# Substitutions in a minibinder against SigR

The target was the ECF RNA polymerase sigma factor SigR from Rhodobacterales.

Target sequence: MSRFQTQLKDSLPHLWRYAYSLTRDSYRADDLVQDCVERALRKKSQWDSTRGLKPWLMTILLNLFRDRYRAQVAEVAFVEDYVGGAEDTRWEDRAKLREVVQRLHSLPEGQRQALQLVAFGGLSYAEVSDVLGVPIGTVLSRVARARASLSEVREHRKPELRSVK

Starting binder sequence: EEDEESEFSDKFVEALMEAREKSDSPVDALVRLFKIFRKLGFSEEDAIMLAALGLDFLIAMAEDEEEEE

Here is the predicted structure of the unmutated complex.
């Protein structure tokens, strides 16, 4: 019956997925989630219950990640190992999507974090704004810039400004 | 499963697991994810973005083989 307990249970899958997207390691993700829940329970009185618990949990988790793993985030030798093998995939589609993933890793951290919080965290843009501590307009522009960067071929054809007008 | 953002995230991850299960390689998974998101109604740009993000997650899982469901 506790609203806190219900929201915590509902948030755990998303909290873990976001932790995993950050750490790329199940043991580290488990540790972060466990520590995040422990801190949330200790600091329950600091939760603004007029807002969802999930974004508050993501804030705690992100802070724990940055404090614990900031210096340990290594570049991933990503694309060459995973493009090996001649498959029945169309060459043009494969090359484009491989390049897009490389661009994902090159995105500024704020843009990548906004995407991760939406897709894995299950947050609205307003909730992402709360987690990252930036205006919602900044979240929207980060998503739009990430979209443009990952879709470069289409943007070269006819660029337009739409976010502010 | 109460709001649209949580449902989207759940469905996004379900698509990742399906692509991982049915794919022969990470490149095949990326193409399958793109097609799945296009069929779900996302624009080409959004589908590319989601497929890239999903592939990155799947690569982490492959490197950490103990995380299979």
């Amino acid at each position: 019956m506790s609203r806190f307990q219900t929201q915590l249970k509902d948030s755990l899958p998303h909290l873990w997925r976001y932790a995993y997207s950050l750490t790329r390691d199940s043991y580290r993700a488990d540790d972060l989630v466990q520590d995040c829940v422990e801190r949330a329970l200790r600091k329950k009185s600091q939760w603004d219950s007029t807002r969802g618990l999930k974004p508050w949990l993501m804030t705690i988790l992100l802070n724990l990640f940055r404090d614990r793993y900031r210096a340990q985030v290594a570049e991933v030798a990503f694309v060459e190992d995973y493009v090996g093998g001649a498959e029945d995939t169309r060459w043009e589609d494969r090359a484009k999507l491989r390049e897009v993933v490389q661009r994902l890793h090159s995105l500024p951290e704020g843009q990548r974090q906004a995407l991760q919080l939406v897709a894995f965290g299950g947050l609205s843009y307003a909730e992402v704004s709360d987690v990252l501590g930036v205006p919602i307009g900044t979240v929207l522009s980060r998503v739009a810039r990430a979209r443009a960067s990952l879709s470069e071929v289409r943007e070269h054809r006819k660029p337009e400004l739409r976010s502010v007008k | 499963e109460e709001d649209e953002e949580s449902e989207f995230s759940d469905k996004f991850v379900e698509a990742l697991m399906e692509a991982r299960e049915k794919s022969d390689s990470p490149v095949d998974a990326l193409v399958r994810l793109f097609k799945i998101f296009r069929k779900l109604g996302f624009s080409e740009e959004d589908a590319i973005m989601l497929a890239a993000l999903g592939l990155d997650f799947l690569i982490a899982m492959a490197e950490d083989e103990e995380e299979e469901e």

Nothing here was measured; every structure and outcome is a computed prediction.

## Ser25 to Asn, Val31 to Glu and Glu63 to Lys

The predicted effect of these substitutions was favorable for binding, and the candidate became the working design. In binder helix 3, reversing the charge at position 63 exchanged a salt bridge with target Arg24 for one with target Asp81. Loop residue Asn25 gained contact with target Ala86, and packing on target Leu97 increased. Glu31, in helix 2, sat near target Asp93, a potentially repulsive pairing. No single substitution could be credited.

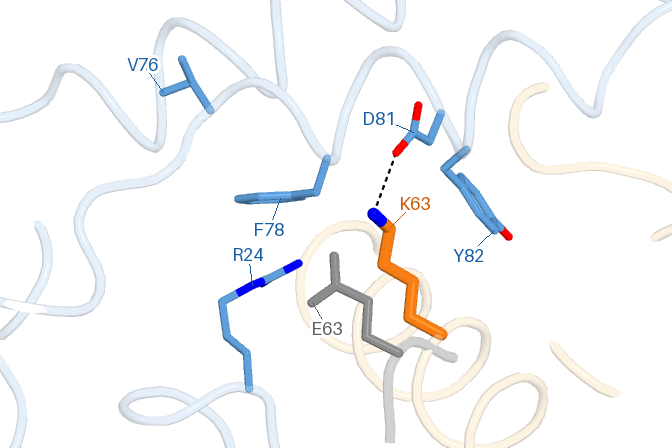
Glu63 to Lys, with the old side chain gray, the new one orange, and target residues including Arg24 and Asp81 blue. Dashes in these pictures mark polar contacts in a single prediction; the text counts only contacts that most of the models share.

## Val13 to Phe and Pro26 to Asn

With Phe13 and Asn26 in place, predicted binding was stronger than for the working design, and both were carried forward. In helix 1, Phe13 lay against target Arg17 as valine had, but an aromatic ring offers arginine a broader surface. Asn26, in helix 2, kept proline's contact with target Tyr82 and added a hydrogen bond to its backbone, while giving up target Ala86 and Leu97.

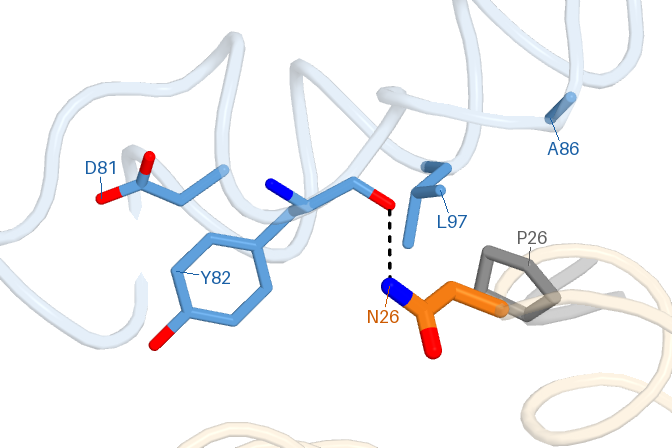
Pro26 to Asn, with target Tyr82, Ala86 and Leu97.

## Ser6 to His, Phe12 to Glu and Val27 to Ile

The computed verdict on this candidate was a greatly impaired binder. It could not be placed reliably on the target. Previously, Ser6 had hydrogen-bonded to target Lys54, Phe12 had covered target Ala119 and Phe120, and Val27 had touched target Thr89, Asp93 and Leu97. Putting a charge on the nonpolar patch under Phe12 was one plausible cause.

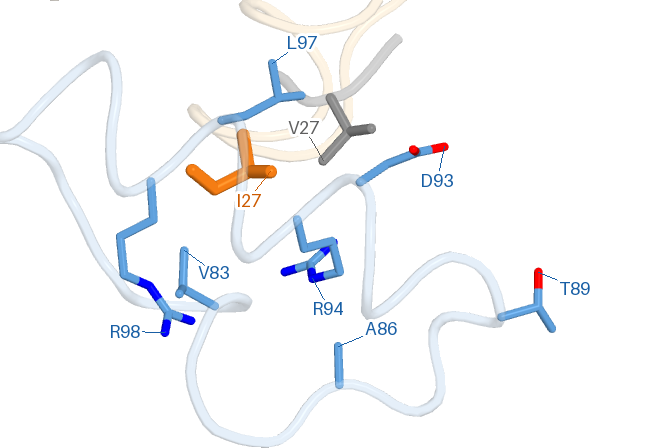
Val27 to Ile, with target Thr89, Asp93 and Leu97.

## Ser6 to Glu and Phe12 to Val

This helix 1 pair was predicted to be unfavorable for binding. Glu6 turned the hydrogen bond with target Lys54 into a salt bridge and reached target His14, but the short Val12 only grazed target Ala119 and Phe120. The lost aromatic packing probably outweighed any benefit from the charge pair.

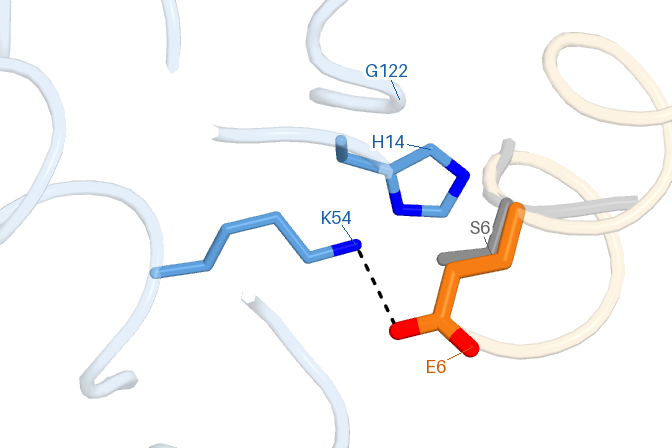
Ser6 to Glu, with target His14 and Lys54.

## Asp10 to Glu, Leu16 to Gln and Asp56 to Asn

With these substitutions, modelled binding was far weaker than for the working design, and no dependable arrangement emerged. Asp10 had formed a salt bridge with target Arg17, Leu16 had touched target Phe120, and Asp56 had bonded to target Arg24, Tyr82 and His105. Lengthening one acid, neutralizing another and making a nonpolar contact polar could each have contributed.

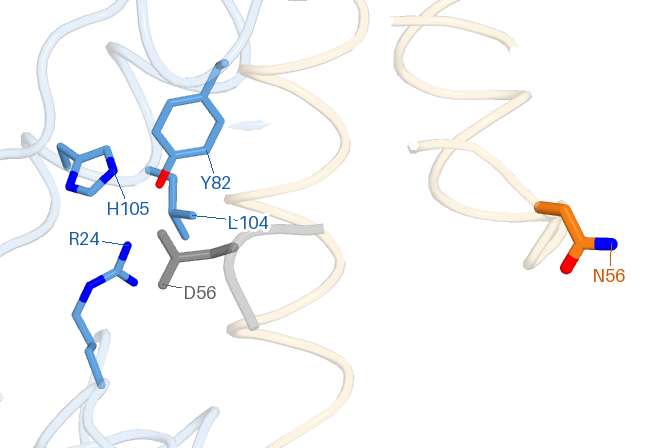
Asp56 to Asn, overlaid on the earlier design's pose, with target Arg24, Tyr82 and His105.

## Ser9 to Leu, Asn25 to Thr and Met49 to Ile

The prediction was a much poorer binder. Ser9, in helix 1, had hydrogen-bonded to the backbone of target Ala119 and Phe120. Leucine touched more residues but had no hydroxyl to satisfy that backbone, a likely cost. Thr25 also lost target Ala86, and Ile49, in helix 3, lost target Ala146.

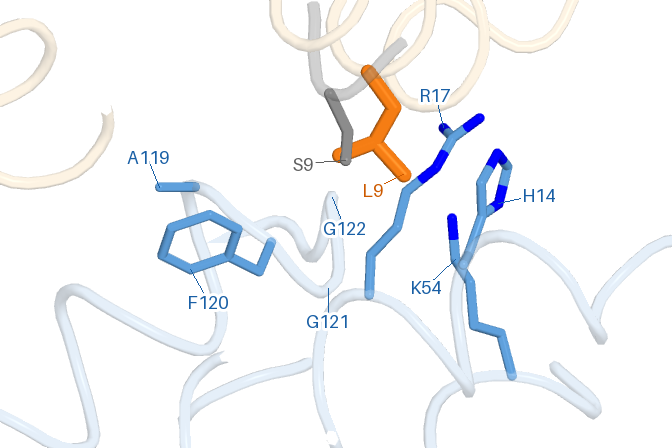
Ser9 to Leu, with target His14 and Ala119 through Gly122.

## Val27 to Leu and Asp64 to Glu

The computed effect was neutral for binding, so the working design stayed. Leu27 traded target Asp93 for Ala86 while keeping target Thr89 and Leu97. Glu64, late in helix 3, still hydrogen-bonded to target Tyr20 and Ser26 and remained near the like-charged target Asp25. Both sites apparently accepted a longer side chain of the same chemistry.

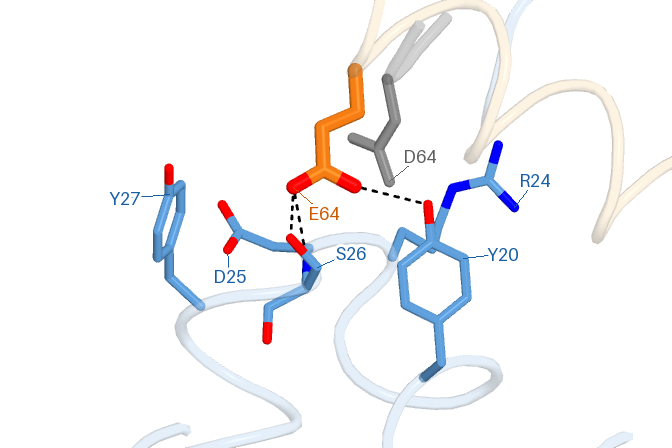
Asp64 to Glu, with target Tyr20, Asp25 and Ser26.

## Phe12 to Val, Glu31 to Lys and Asp56 to Leu

With all three in place, predicted binding fell far below that of the working design. The binder shifted on the target, and Val12 lost target Phe120. Leu56 still touched target Arg24 and Tyr82, but without aspartate's salt bridge and hydrogen bonds. A new salt bridge from Lys31 to target Asp93 evidently did not compensate.

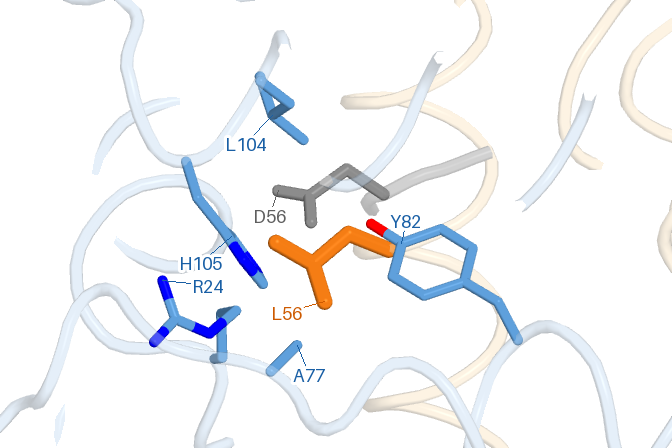
Asp56 to Leu, with target Arg24, Tyr82 and His105.

## Leu30 to Ala and Ala52 to Val

The modelled verdict was an equivalent binder, and neither substitution was kept. Ala30, in helix 2, gave up a marginal contact with target Leu97. Val52, in helix 3, settled against target Val100 and Leu104, which alanine had scarcely reached. Lost packing on target Tyr82 elsewhere may have offset that gain.

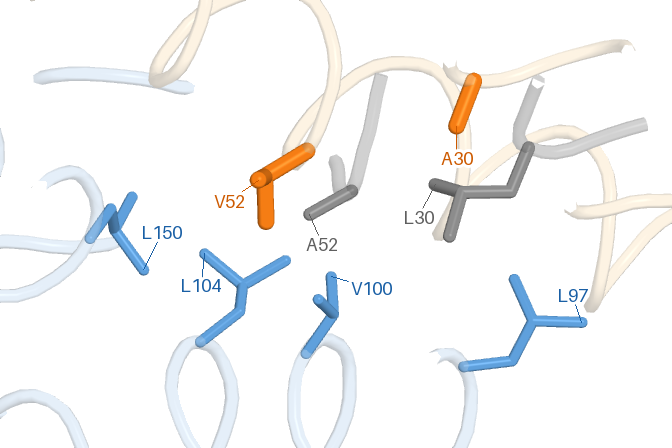
Ala52 to Val and Leu30 to Ala, with target Leu97, Val100 and Leu104.

## Phe42 to Leu and Glu45 to Arg

These substitutions were predicted to be neutral for binding and were not retained. Loop position 42 made no lasting target contact with either side chain. Arg45, in helix 3, rested against target Arg147 and Ser151 just as glutamate had, suggesting that this contact depended little on charge.

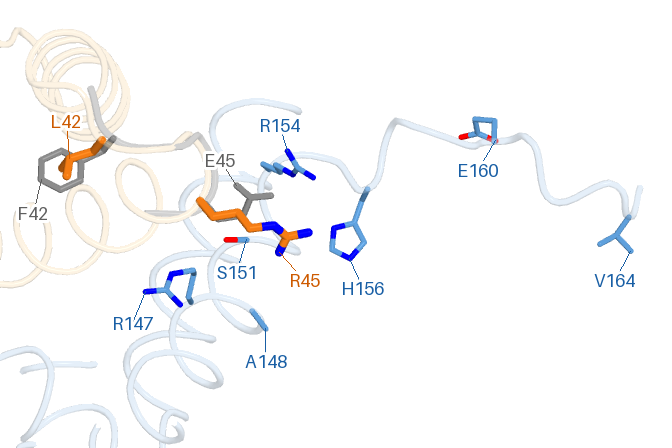
Glu45 to Arg and Phe42 to Leu, with target Arg147, Ser151 and Arg154.

## Leu53 to Phe and Phe57 to Ser

With Phe53 and Ser57 in helix 3, expected binding was far weaker than for the working design, and the binder's placement was uncertain. Leu53 had fitted against target Leu115 and Phe120, while Phe57 had spanned target Arg17, Tyr20, Ser21 and Phe120. Crowding at the first site or a cavity at the second could have disrupted this cluster.

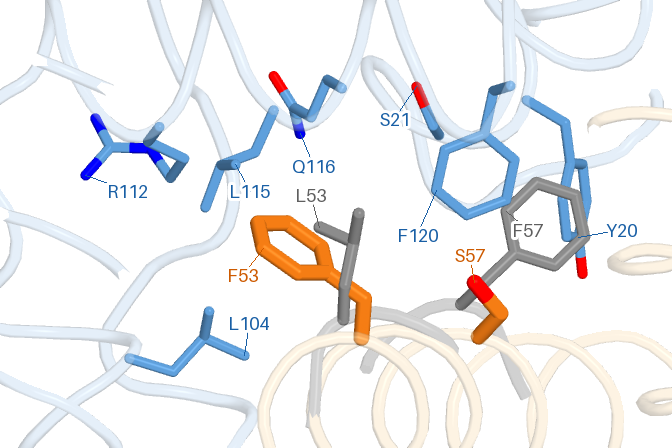
Leu53 to Phe and Phe57 to Ser, with target Tyr20, Leu115 and Phe120.

## Ser9 to Leu and Glu45 to Pro

This candidate was computed to be a severely impaired binder. Leu9 again replaced hydrogen bonds to the target backbone with packing, and nearby binder residues Glu5 and Ser6 lost contacts. Pro45 kept target Arg147 but lost target Ser151. A second large decline with Leu9 pointed toward the serine's importance, although neither candidate isolated it.

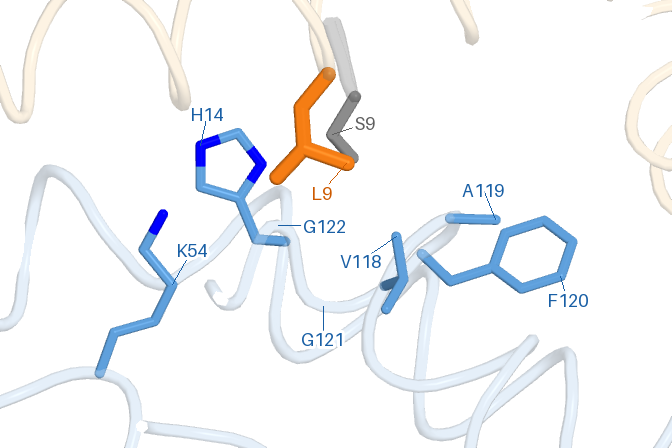
Ser9 to Leu, with target Lys54, Ala119 and Phe120.

## Phe13 to Leu and Ala60 to Gly

The predicted effect was strongly unfavorable for binding. Leu13 still touched target Arg17, though without an aromatic face. Gly60, in helix 3, kept its backbone hydrogen bond to target Tyr20 but lost alanine's packing against target Tyr20 and Arg24. Glycine also tends to destabilize helices, which may have added to the cost.

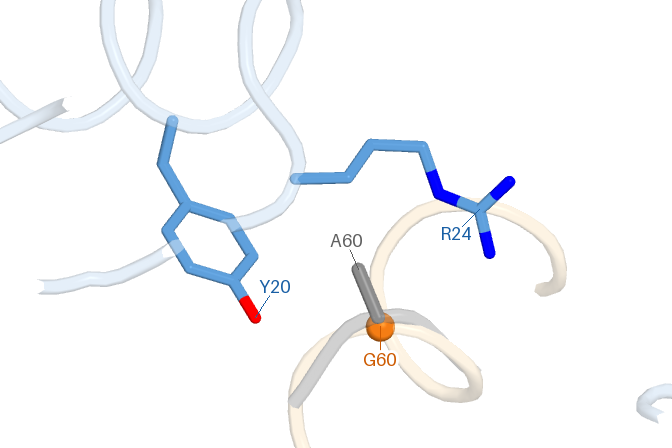
Ala60 to Gly, with target Tyr20 and Arg24.

## Leu16 to Phe and Leu53 to Ser

With Phe16 and Ser53 in place, computed binding was much weaker than for the working design. The model gave no trustworthy complex. Both leucines had contacted target Phe120, and Leu53 also target Leu115. A small polar serine probably suited that greasy surface poorly, though extra bulk at binder position 16 could also have interfered.

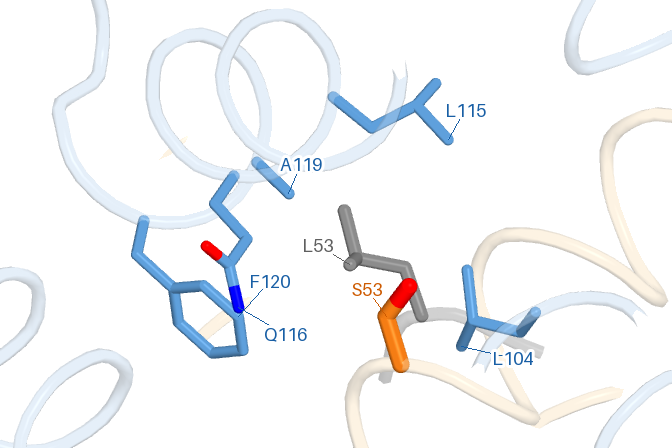
Leu53 to Ser, with target Leu115 and Phe120.

## Phe13 to Tyr and Ala60 to Leu

The prediction was an equivalent binder, leaving the working design unchanged. Tyr13 kept a ring against target Arg17, and Leu60 preserved alanine's contacts with target Tyr20 and Arg24. Although some contacts elsewhere disappeared, this pair retained the aromatic face and the packing that the Leu13 and Gly60 candidate lacked, which may explain the difference.

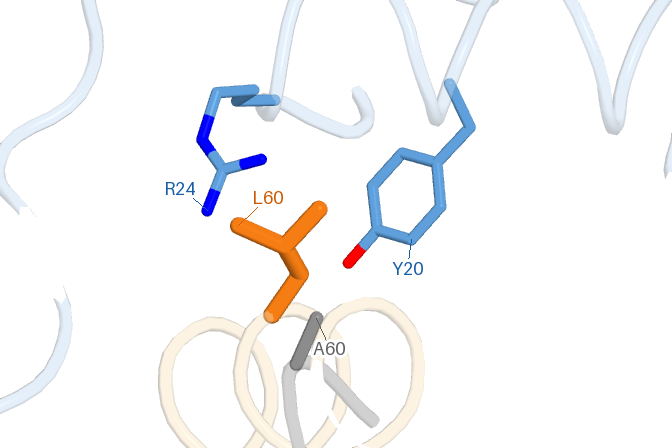
Ala60 to Leu, with target Tyr20 and Arg24.

## Asp3 to Asn and Asn26 to Pro

The modelled effect was neutral for binding, and the candidate was set aside. Loop position 3 had no persistent target contact before or after. Restoring Pro26 removed the hydrogen bond to target Tyr82 but kept that packing and regained target Leu97. This suggested that the earlier gain from Phe13 and Asn26 came mainly from the phenylalanine.

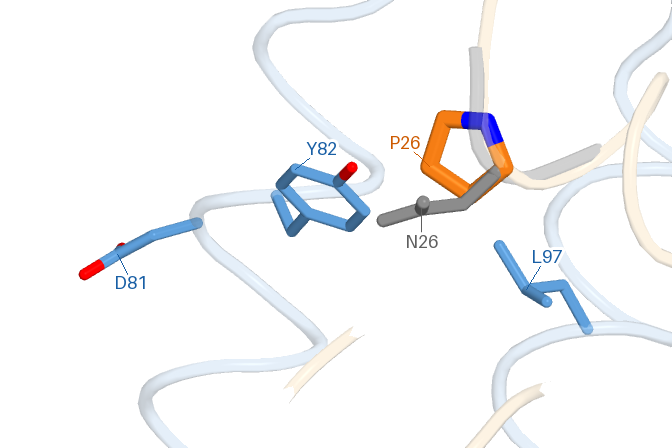
Asn26 to Pro, with target Tyr82 and Leu97.

## Glu5 to Asp, Asn26 to His and Ala52 to Val

With these substitutions, predicted binding was about the same as for the working design, which was retained. Asp5, in helix 1, still touched target Leu123 and Ser124. His26 lay against target Tyr82 without asparagine's hydrogen bond. Val52 again added packing against target Val100 and Leu104, and again no net benefit appeared.

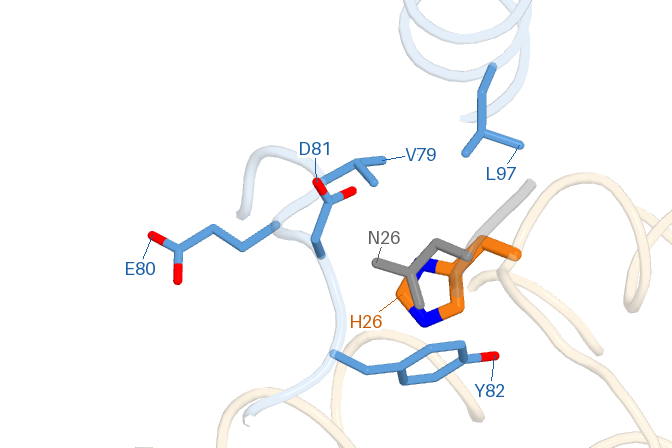
Asn26 to His, with target Asp81, Tyr82 and Leu97.

## Glu31 to Lys, Met49 to Phe and Ala60 to Val

The computed verdict was a greatly impaired binder. Phe49 kept target Leu115, Arg147 and Leu150 but, like Ile49, lost target Ala146; flexible methionine may have fitted better than either. Val60, a branched residue less suited to helices, kept its packing but lost the backbone hydrogen bond to target Tyr20. Pairing Lys31 with target Asp93 once more failed to rescue a candidate.

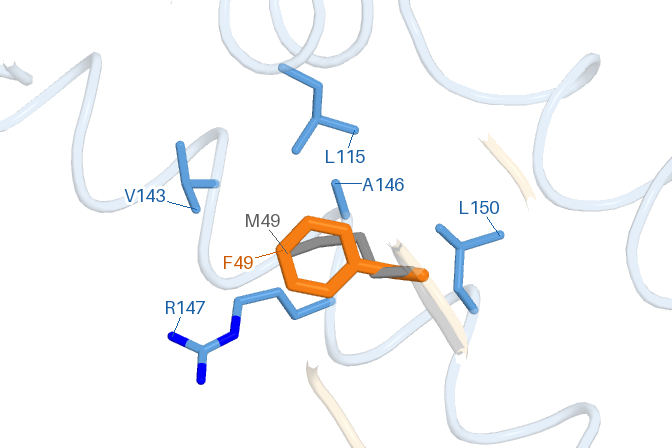
Met49 to Phe, with target Leu115, Ala146, Arg147 and Leu150.

## The resulting design and what SigR favored

The best predicted design was the second candidate, carrying Val13 to Phe, Ser25 to Asn, Pro26 to Asn, Val31 to Glu and Glu63 to Lys.

Final sequence: EEDEESEFSDKFFEALMEAREKSDNNVDALERLFKIFRKLGFSEEDAIMLAALGLDFLIAMAKDEEEEE

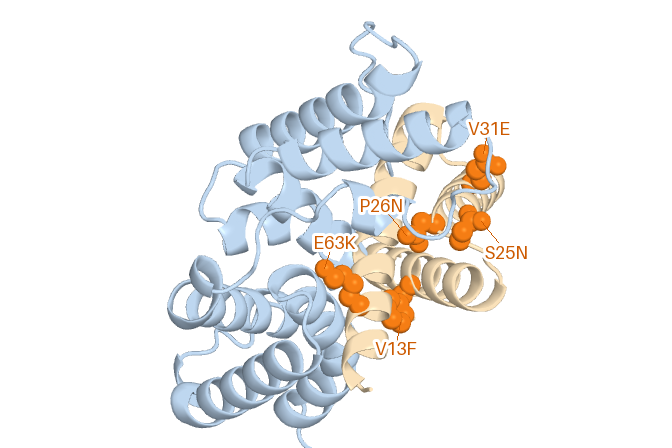
The whole final complex, with the target pale blue, the binder pale orange and side chains that differ from the start as orange spheres.

Because substitutions came in groups, preferences at single positions remained inferences. The predictions favored a nonpolar cluster of binder Phe12, Leu16, Leu53 and Phe57 around target Phe120, with flexible Met49 against target Leu115 and Ala146. They also favored an aromatic ring at binder position 13, facing target Arg17, and alanine or leucine at 60, facing target Tyr20.

Among polar contacts, the predictions favored keeping the small Ser9 hydroxyl against the target backbone, and Asp10 and Asp56 opposite target Arg17 and Arg24. Lys63 beside target Asp81 belonged to a favorable combination. Binder positions 3, 5, 26, 30, 42, 52 and 64 tolerated the alternatives tried, as did 27 with leucine and 45 with arginine.

The predictions disfavored candidates that shrank the nonpolar cluster or made it polar, replaced Ser9 with leucine, removed the charge of Asp56, stiffened position 49, or put glycine or valine at 60. New salt bridges elsewhere did not make up for such changes in the candidates that had both.